# Reading a minibinder's interface with a lipocalin-like domain

Our target was a lipocalin-like domain-containing protein from Pedobacter: MKKALLILFVAVASLTACKKDPEDKLQGRWNLTKAYFVESTNGTKTSEHNETYEKGDLYVVFDGNKISVYEDGELDDNGTFTATGNSITIKSNNGEEETNQLRWNSKKEFVITSEGTDVIGNTTYVYKSEMTFNKD

We started from this 90-residue minibinder: MSGRKKTLEEILENIEEIAEKLKRKEGGGPSLNIDLYLFRMRILSRKLMEILDPEEIERIKDSMYEAIKGNPKAAEKFVEELKKIYEEMQ

A model of the two together, with the target as the first chain:
Amino acid sequence: MKKALLILFVAVASLTACKKDPEDKLQGRWNLTKAYFVESTNGTKTSEHNETYEKGDLYVVFDGNKISVYEDGELDDNGTFTATGNSITIKSNNGEEETNQLRWNSKKEFVITSEGTDVIGNTTYVYKSEMTFNKD
Amino acid sequence: MSGRKKTLEEILENIEEIAEKLKRKEGGGPSLNIDLYLFRMRILSRKLMEILDPEEIERIKDSMYEAIKGNPKAAEKFVEELKKIYEEMQ
């Protein structure tokens, strides 16, 4: 009886482990390779900026539930994270959380998108970014 | 309040928000939004230069350039200098 229960428990754990969580897809090192920024008003683009990056300029490492950000080869920051199929939430050391949209272009490429606004006079300016990461 | 002063007030409020975000990042953990905040800072600084005269620009130029690069202390100084200019405006 105890031997059969132990065997069943192992089989259940194995089946659960076969299901890939979004966090599992993120594991490892990812280089920032491209960034796109745009300012718009009333649906009309008013400013934009594109940047490209070399391998190692900025990279993130996901290890278990931990995220670490490296800039120019040096640890810049770290925290914890969770993810869904279309979002990533980063929890800072002071308990603040930041959630960004996450889009997968392939198993080796994801894009983080963000949005912000500024109000100046009677005009609302909308800012958007797309930051592309490639698996190291 | 003049149009120029009102516009400066609104730009300053947005720059102050960004400066506070940069300050909280110090020891607060990673942020994937920080580059968007820096893009906003660059654009707001450009709009600011459209309404300030050359003497006012020279007063804030050094702190503004370092704040655009994401230096939290420079961003705090930038806000302080803009507040002084705001208080001096007609």
């Amino acid at each position: 009886m105890k031997k059969a229960l132990l065997i069943l428990f192992v089989a259940v754990a194995s089946l659960t482990a076969c299901k890939k969580d979004p966090e599992d897809k993120l594991q490892g090192r990812w280089n920032l390779t491209k960034a796109y920024f745009v300012e718009s008003t009333n649906g009309t683009k008013t400013s934009e900026h594109n940047e490209t990056y070399e391998k190692g300029d900025l990279y993130v490492v996901f290890d278990g539930n931990k995220i670490s950000v490296y800039e120019d080869g040096e640890l810049d920051d770290n925290g914890t994270f969770t993810a869904t199929g279309n979002s990533i939430t980063i929890k800072s050391n002071n308990g603040e959380e930041e959630t960004n949209q996450l889009r997968w272009n392939s198993k080796k490429e994801f894009v983080i998108t963000s949005e912000g606004t500024d109000v100046i006079g009677n005009t609302t300016y909308v800012y958007k970014s797309e930051m592309t990461f490639n698996k190291d | 309040m003049s149009g120029r002063k009102k516009t400066l007030e609104e730009i300053l409020e947005n720059i102050e928000e960004i400066a506070e975000k940069l300050k909280r990042k110090e020891g607060g953990g990673p942020s994937l939004n920080i580059d968007l905040y820096l893009f906003r800072m660059r654009i707001l600084s450009r709009k600011l230069m459209e309404i300030l005269d050359p003497e006012e620009i020279e007063r804030i130029k050094d702190s503004m350039y370092e704040a655009i690069k994401g230096n939290p202390k420079a961003a705090e100084k930038f806000v302080e200098e803009l507040k002084k200019i705001y208080e001096e405006m007609q």

The site lay mostly on the target's strands, mixing acidic residues such as D77, E98 and D118 with nonpolar and aromatic ones such as I90, I120 and Y127. The binder met it with two helices and their connecting loop. Every structure and outcome here was computed, and none was measured. Each variant was built on, and compared with, the best design so far, which we'll call the template.

## 1. L36V

Let's begin in the binder's second helix, where L36 lay against target S114, E115, Y127, K128 and S129. Shortening it to valine left predicted binding about the same, and the starting design remained the template. Valine gave up K128 and S129, while binder N33 lost its hydrogen bonds to the target. Those contacts were apparently dispensable here.

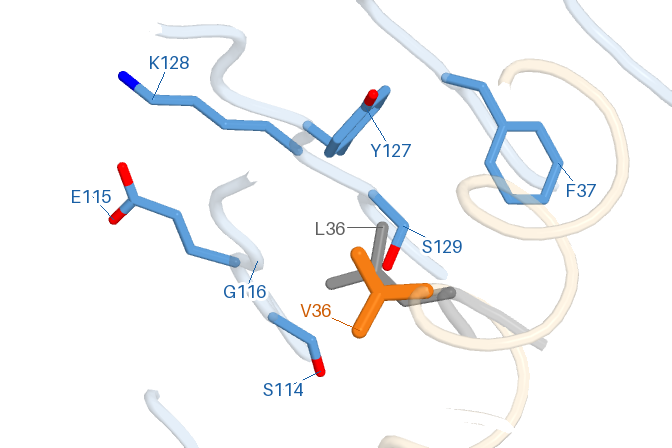
L36V near target S114, E115 and Y127, with the old side chain gray, the new one orange and target residues blue. These views use one predicted model apiece and draw its polar contacts as dashes; some don't hold up in repeat predictions, and the text doesn't count them.

## 2. P30F and D35S

In the binder's loop, P30 rested on target V69, D77, N78, G79 and I90; in the second helix, D35 touched target F37 and M131. With both mutated, the binder was far more likely to bind, by the model, and this variant became the template.

Phenylalanine left G79 but reached I67 and S92, and its backbone hydrogen-bonded to S92. Serine kept the aspartate's partners. Fuller coverage of a nonpolar patch may have helped, as might shedding a negative charge, but this variant couldn't separate the two.

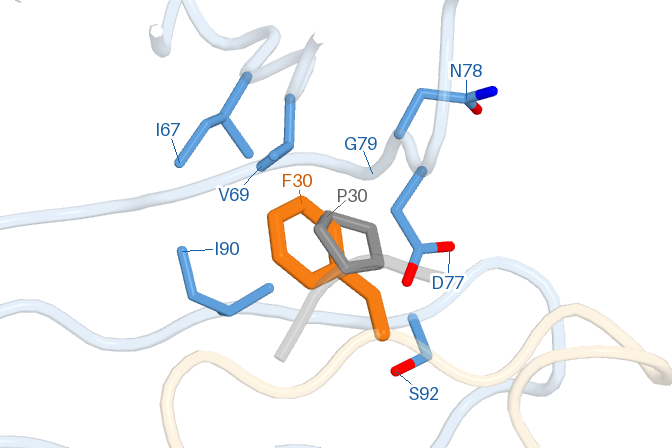
P30F among target I67, V69, D77, I90 and S92.

## 3. R40L

Binder R40, in the second helix, made a salt bridge with target D118 and packed against Y127. Leucine there was predicted to weaken binding greatly, so we kept the template. Contact with Y127 survived, but the salt bridge vanished, along with several contacts elsewhere. Leaving D118 without that positive partner was the likely cost.

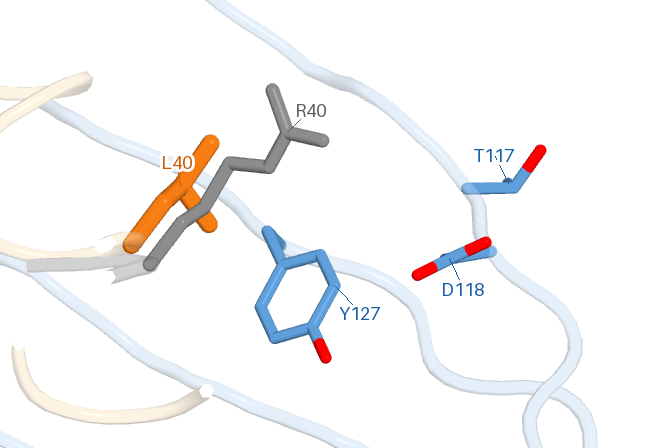
R40L beside target D118 and Y127.

## 4. F30Y

Back in the loop, binder F30 covered target I67, V69, D77, N78, I90 and S92. Adding a hydroxyl to its ring was computed to be unfavorable, and phenylalanine stayed. Tyrosine gained a backbone hydrogen bond to D77 but packed only on V69 and D77. Presumably its polar tip was a poor match for the isoleucines.

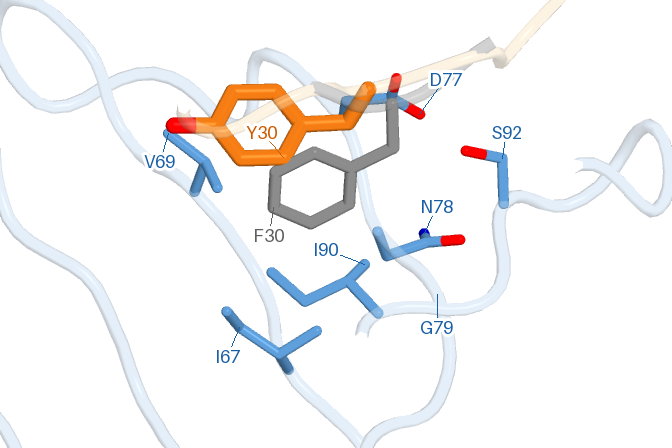
F30Y with target I67, V69, D77 and I90.

## 5. N14R and Y37K

In the first helix, binder N14 touched target D118; in the second, binder Y37 hydrogen-bonded to target E98. The double mutant was inferior by the score and was set aside.

Arginine formed a salt bridge with D118 and reached target I120 and the V119 backbone, while lysine only grazed E98. Binder N33 also lost hydrogen bonds. Notice that new salt bridges, here and elsewhere, didn't guarantee improvement, although we can't say which mutation was responsible.

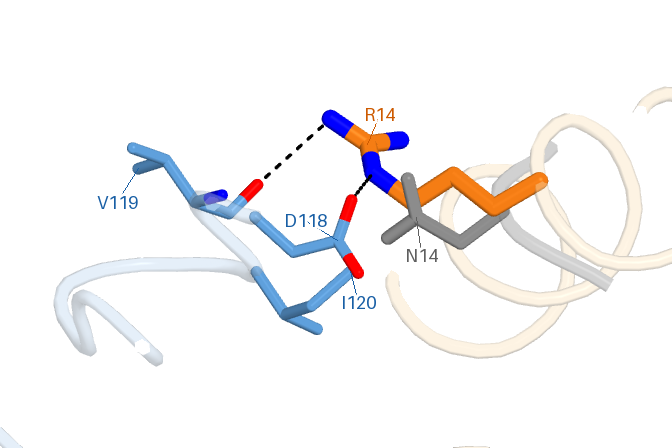
N14R next to target D118, V119 and I120.

## 6. N14H

Now take binder N14, still resting on target D118, and mutate it alone. Histidine was predicted to strengthen binding, and it entered the template. It kept the packing and added hydrogen bonds to D118 and the backbone of target V119. A compact ring able to donate and accept hydrogen bonds plausibly suited this polar spot.

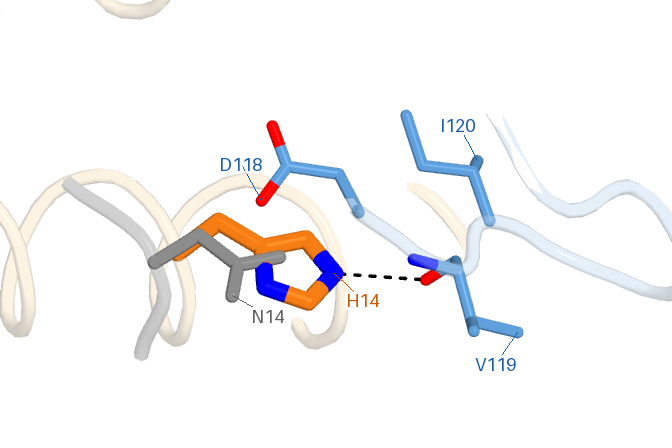
N14H next to target D118, V119 and I120.

## 7. F30P

This variant exchanged binder F30, on the patch around target I67, V69 and I90, for the original proline, leaving S35 in place. By the model, it was less likely to bind, and the template stood. Proline missed I67, I90 and S92, including the backbone hydrogen bond. We can infer that phenylalanine supplied at least part of the gain in variant 2.

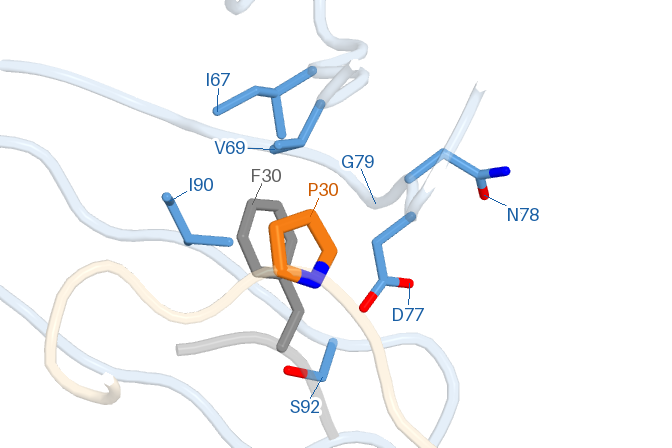
F30P with target I67, V69, G79, I90 and S92.

## 8. L32Y

Further along the loop, binder L32 nestled against target I90 and I112. Tyrosine was computed to be highly unfavorable and wasn't kept. It lost both isoleucines and merely brushed target E98, while neighboring F30 lost packing on target N78 and S92. The larger, more polar side chain probably couldn't settle where leucine had.

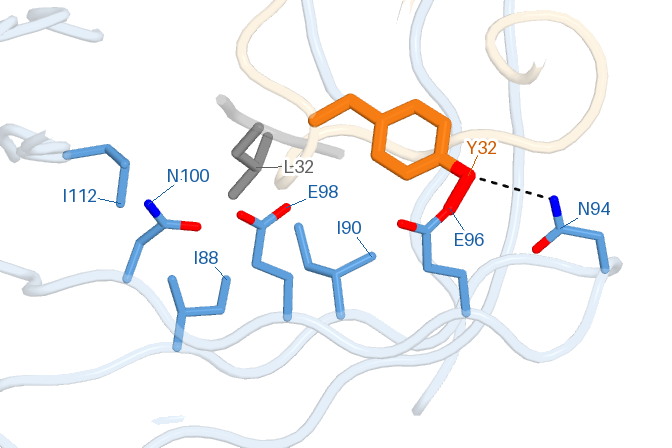
L32Y near target I90, E98 and I112.

## 9. F39A

Binder F39, in the second helix, spread across target F37, V38, E39 and Y127. Cutting it back to alanine produced a variant far inferior by the score, leaving the template unchanged. Alanine scarcely reached E39 and Y127, and binder K47 lost its salt bridge to target E39. The ring seems to have provided broad packing that a methyl group couldn't replace.

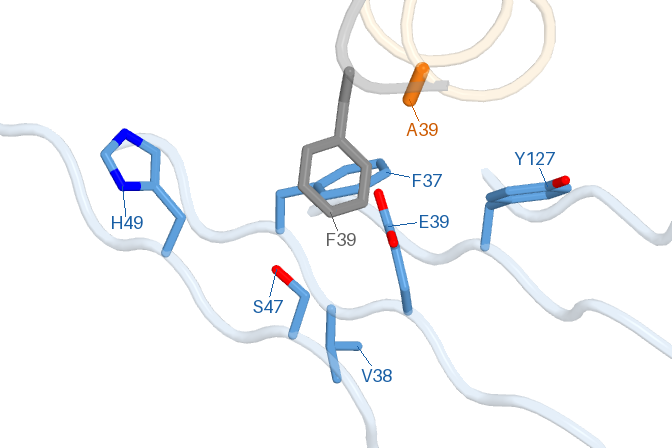
F39A facing target F37, V38, E39 and Y127.

## 10. F30L

What about leucine in place of binder F30, whose partners included target I67, V69, I90 and S92? The model found it about equally likely to bind, so F30 remained. Leucine lost packing on I67 and S92 but held V69 and I90, with backbone hydrogen bonds to target D77 and S92. Unlike tyrosine and proline in these comparisons, it still reached I90, suggesting that nonpolar reach mattered more than aromaticity.

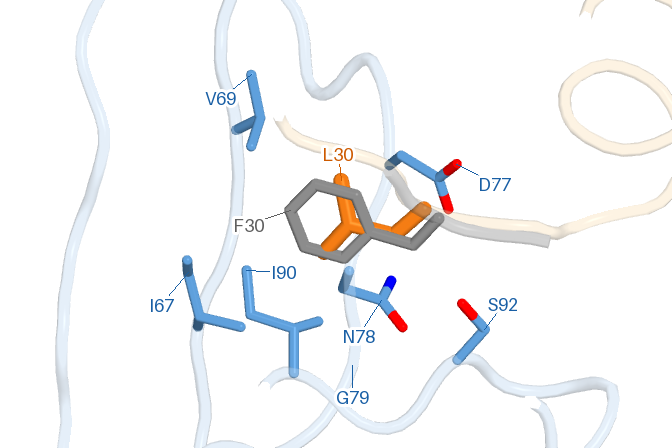
F30L with target V69, D77, I90 and S92.

## 11. K25F

Near the end of the first helix, binder K25 formed a salt bridge with target D76. Predicted binding weakened sharply with phenylalanine, and lysine was retained. The new residue found no stable partner, and the whole binder adopted a different pose. The charge pair may have helped position it, though such a rearrangement makes any local explanation uncertain.

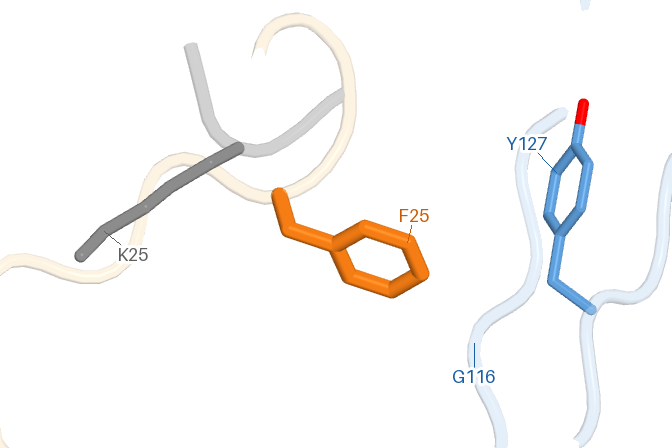
K25F with target G116 and Y127, the old binder overlaid on the new pose.

## 12. L32A

We return to binder L32 and its partners, target I90 and I112, this time with alanine. The mutation was computed to be unfavorable and was dropped. Alanine made only glancing contact with target E98, N100 and S114, and binder F30 lost its backbone hydrogen bond to S92. Together with tyrosine, this pointed to a need for a medium-sized nonpolar side chain.

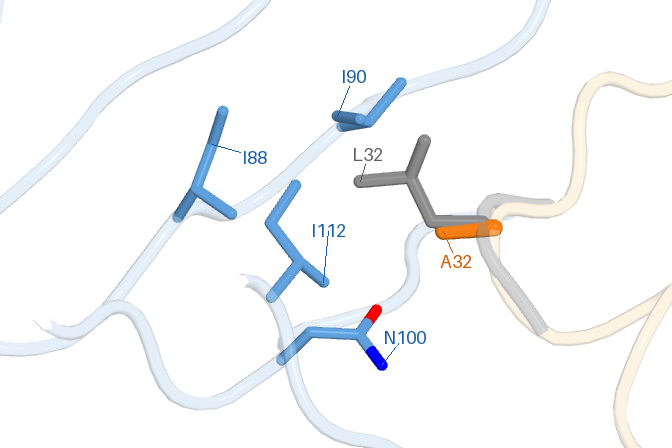
L32A near target I90, N100 and I112.

## 13. E10N and R40H

Binder E10, in the first helix, touched target I120 and hydrogen-bonded to the G121 backbone, while R40 paired with target D118 and lay on Y127. Mutating both made the binder much less likely to bind, by the model, so neither change carried forward.

Asparagine preserved the glutamate's contacts. Histidine kept Y127 but offered D118 a hydrogen bond instead of a salt bridge. That echoed R40L and made the lost charge a reasonable suspect, without clearing E10N.

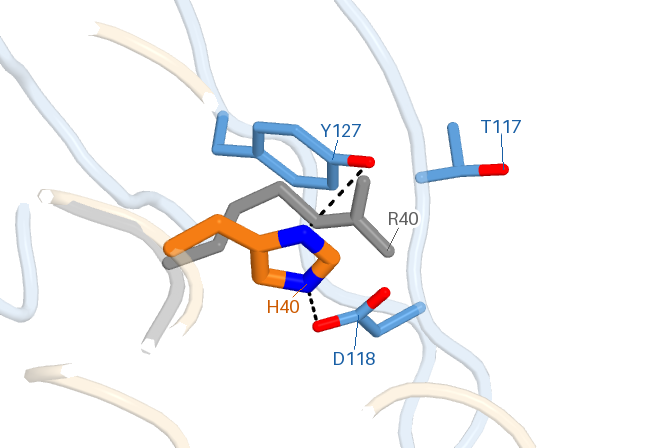
R40H beside target D118 and Y127.

## 14. I43M

In the second helix, binder I43 leaned on target Y127. The methionine variant was superior by the score and took over as the template. It kept Y127 and also packed against target E39. A longer, unbranched side chain was probably better able to span the two.

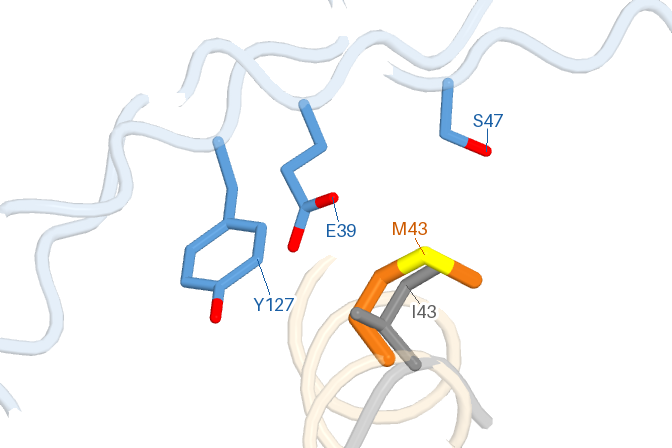
I43M with target E39 and Y127.

## 15. L44F

Next door, binder L44 packed on target D118. Phenylalanine was predicted to weaken binding substantially, and we stayed with leucine. Yet the ring kept D118 and added target I120, so the contacts don't explain the result. Crowding is one possibility.

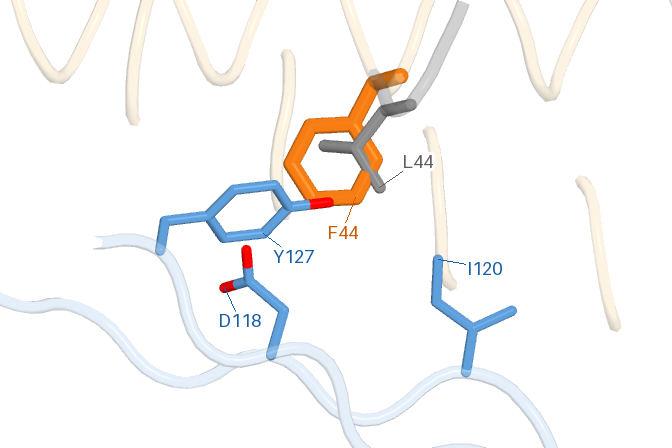
L44F near target D118, I120 and Y127.

## 16. F39G

Here binder F39, lying across target F37, V38, E39 and Y127, lost its side chain altogether. The change was computed to be strongly unfavorable, and the template held. Glycine hardly touched target F37, and nearby contacts shifted, with binder S35 leaving F37 and M131. As with alanine, missing packing was the likely cause, and glycine may also have loosened the helix.

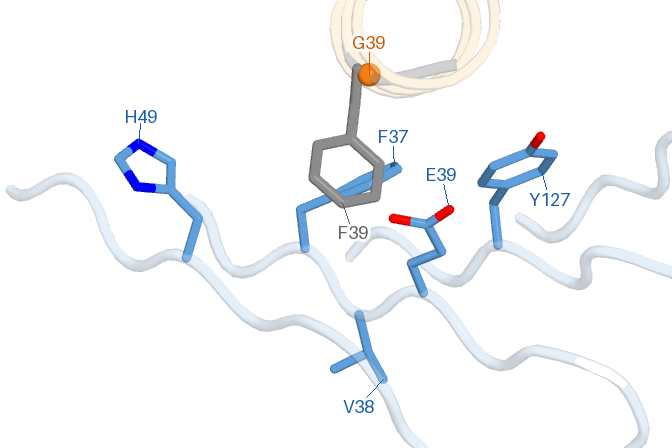
F39G facing target F37, V38, E39 and Y127.

## 17. F30Y and L44M

This pair altered binder F30, on the patch around target I67 and I90, and binder L44, against target D118. It was much inferior by the score and wasn't adopted. Tyrosine showed only a backbone hydrogen bond to target D77, while methionine touched D118 and I120. Tyrosine had already fared poorly alone, as had another replacement of L44 that reached I120, so either mutation could have contributed.

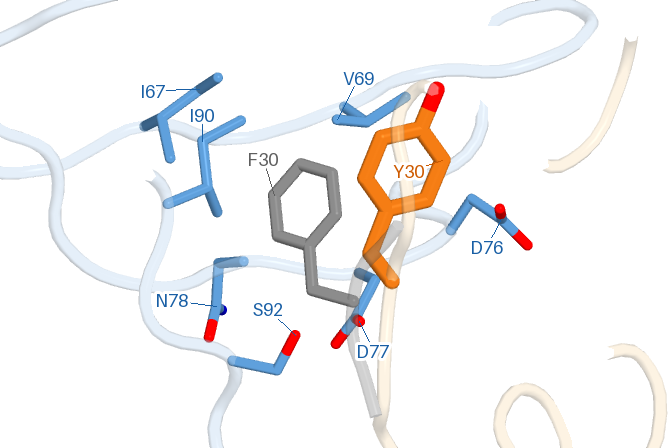
F30Y with target I67, V69, D77 and I90.

## 18. S35R

Binder S35 sat against target F37 and M131. Arginine was computed to be roughly neutral, and serine stayed in the template. The longer side chain kept F37, left M131 and formed a salt bridge with target E71. Perhaps gain and loss offset each other, or perhaps that salt bridge was worth little.

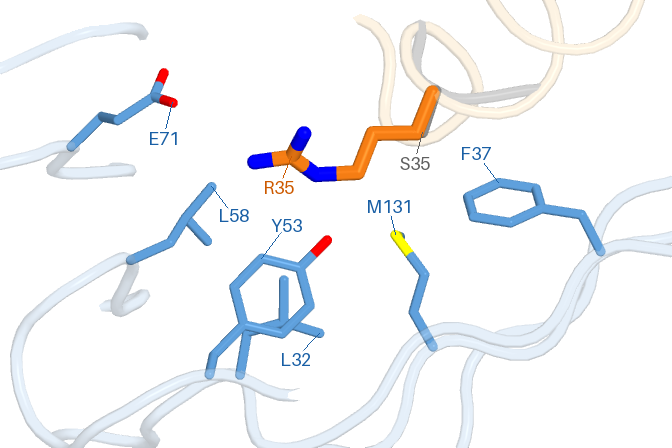
S35R near target F37, E71 and M131.

## 19. I11F and L36M

Binder I11, in the first helix, touched target I120, and L36 lay along target S114, E115 and Y127 through S129. Together the mutations made no clear difference to predicted binding, so the template was kept. Phenylalanine still met I120, methionine lost only K128, and binder S35 slipped off target M131. Both positions looked tolerant, though opposing effects could have canceled.

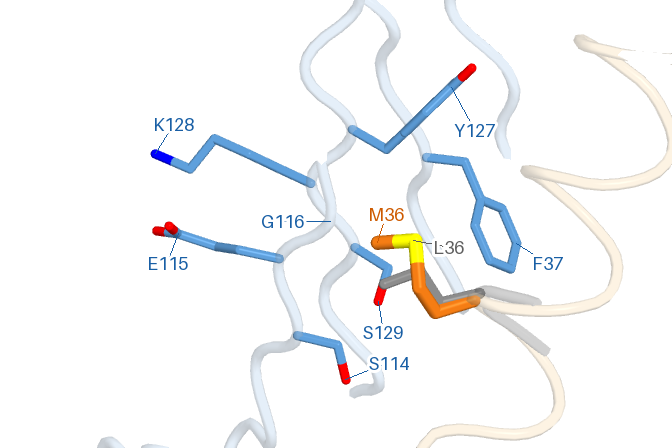
L36M with target S114, E115, Y127 and S129.

## What this target wants

The best design overall was variant 14, carrying N14H, P30F, D35S and I43M. It had a confidently modelled interface and was far more likely to bind than the starting design, by the model.

Here is its sequence: MSGRKKTLEEILEHIEEIAEKLKRKEGGGFSLNISLYLFRMRMLSRKLMEILDPEEIERIKDSMYEAIKGNPKAAEKFVEELKKIYEEMQ

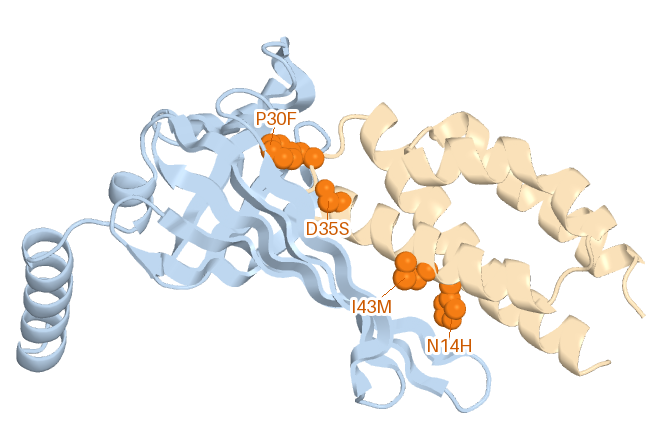
The final complex, with the target pale blue, the binder pale orange and side chains differing from the start as orange spheres.

So what did the predictions favor? In the binder's loop, they favored nonpolar side chains that reached target I90: phenylalanine or leucine at position 30, and leucine at 32. In the second helix, they favored the F39 ring across target F37 and Y127, with methionine at 43 spanning target E39 and Y127.

Around the target's acidic residues, they favored particular polar partners: binder R40 and H14 for D118, and binder K25 for D76. Binder positions 35 and 36 appeared more forgiving, as did 11, though it was only changed in a pair.

The predictions argued against tyrosine or proline at binder position 30, tyrosine or alanine at 32, stripping the ring from 39, removing the positive charge at 25 or 40, and phenylalanine at 44. An added contact alone was a poor guide; the favored designs improved the fit while keeping these nonpolar anchors and charge pairs in place.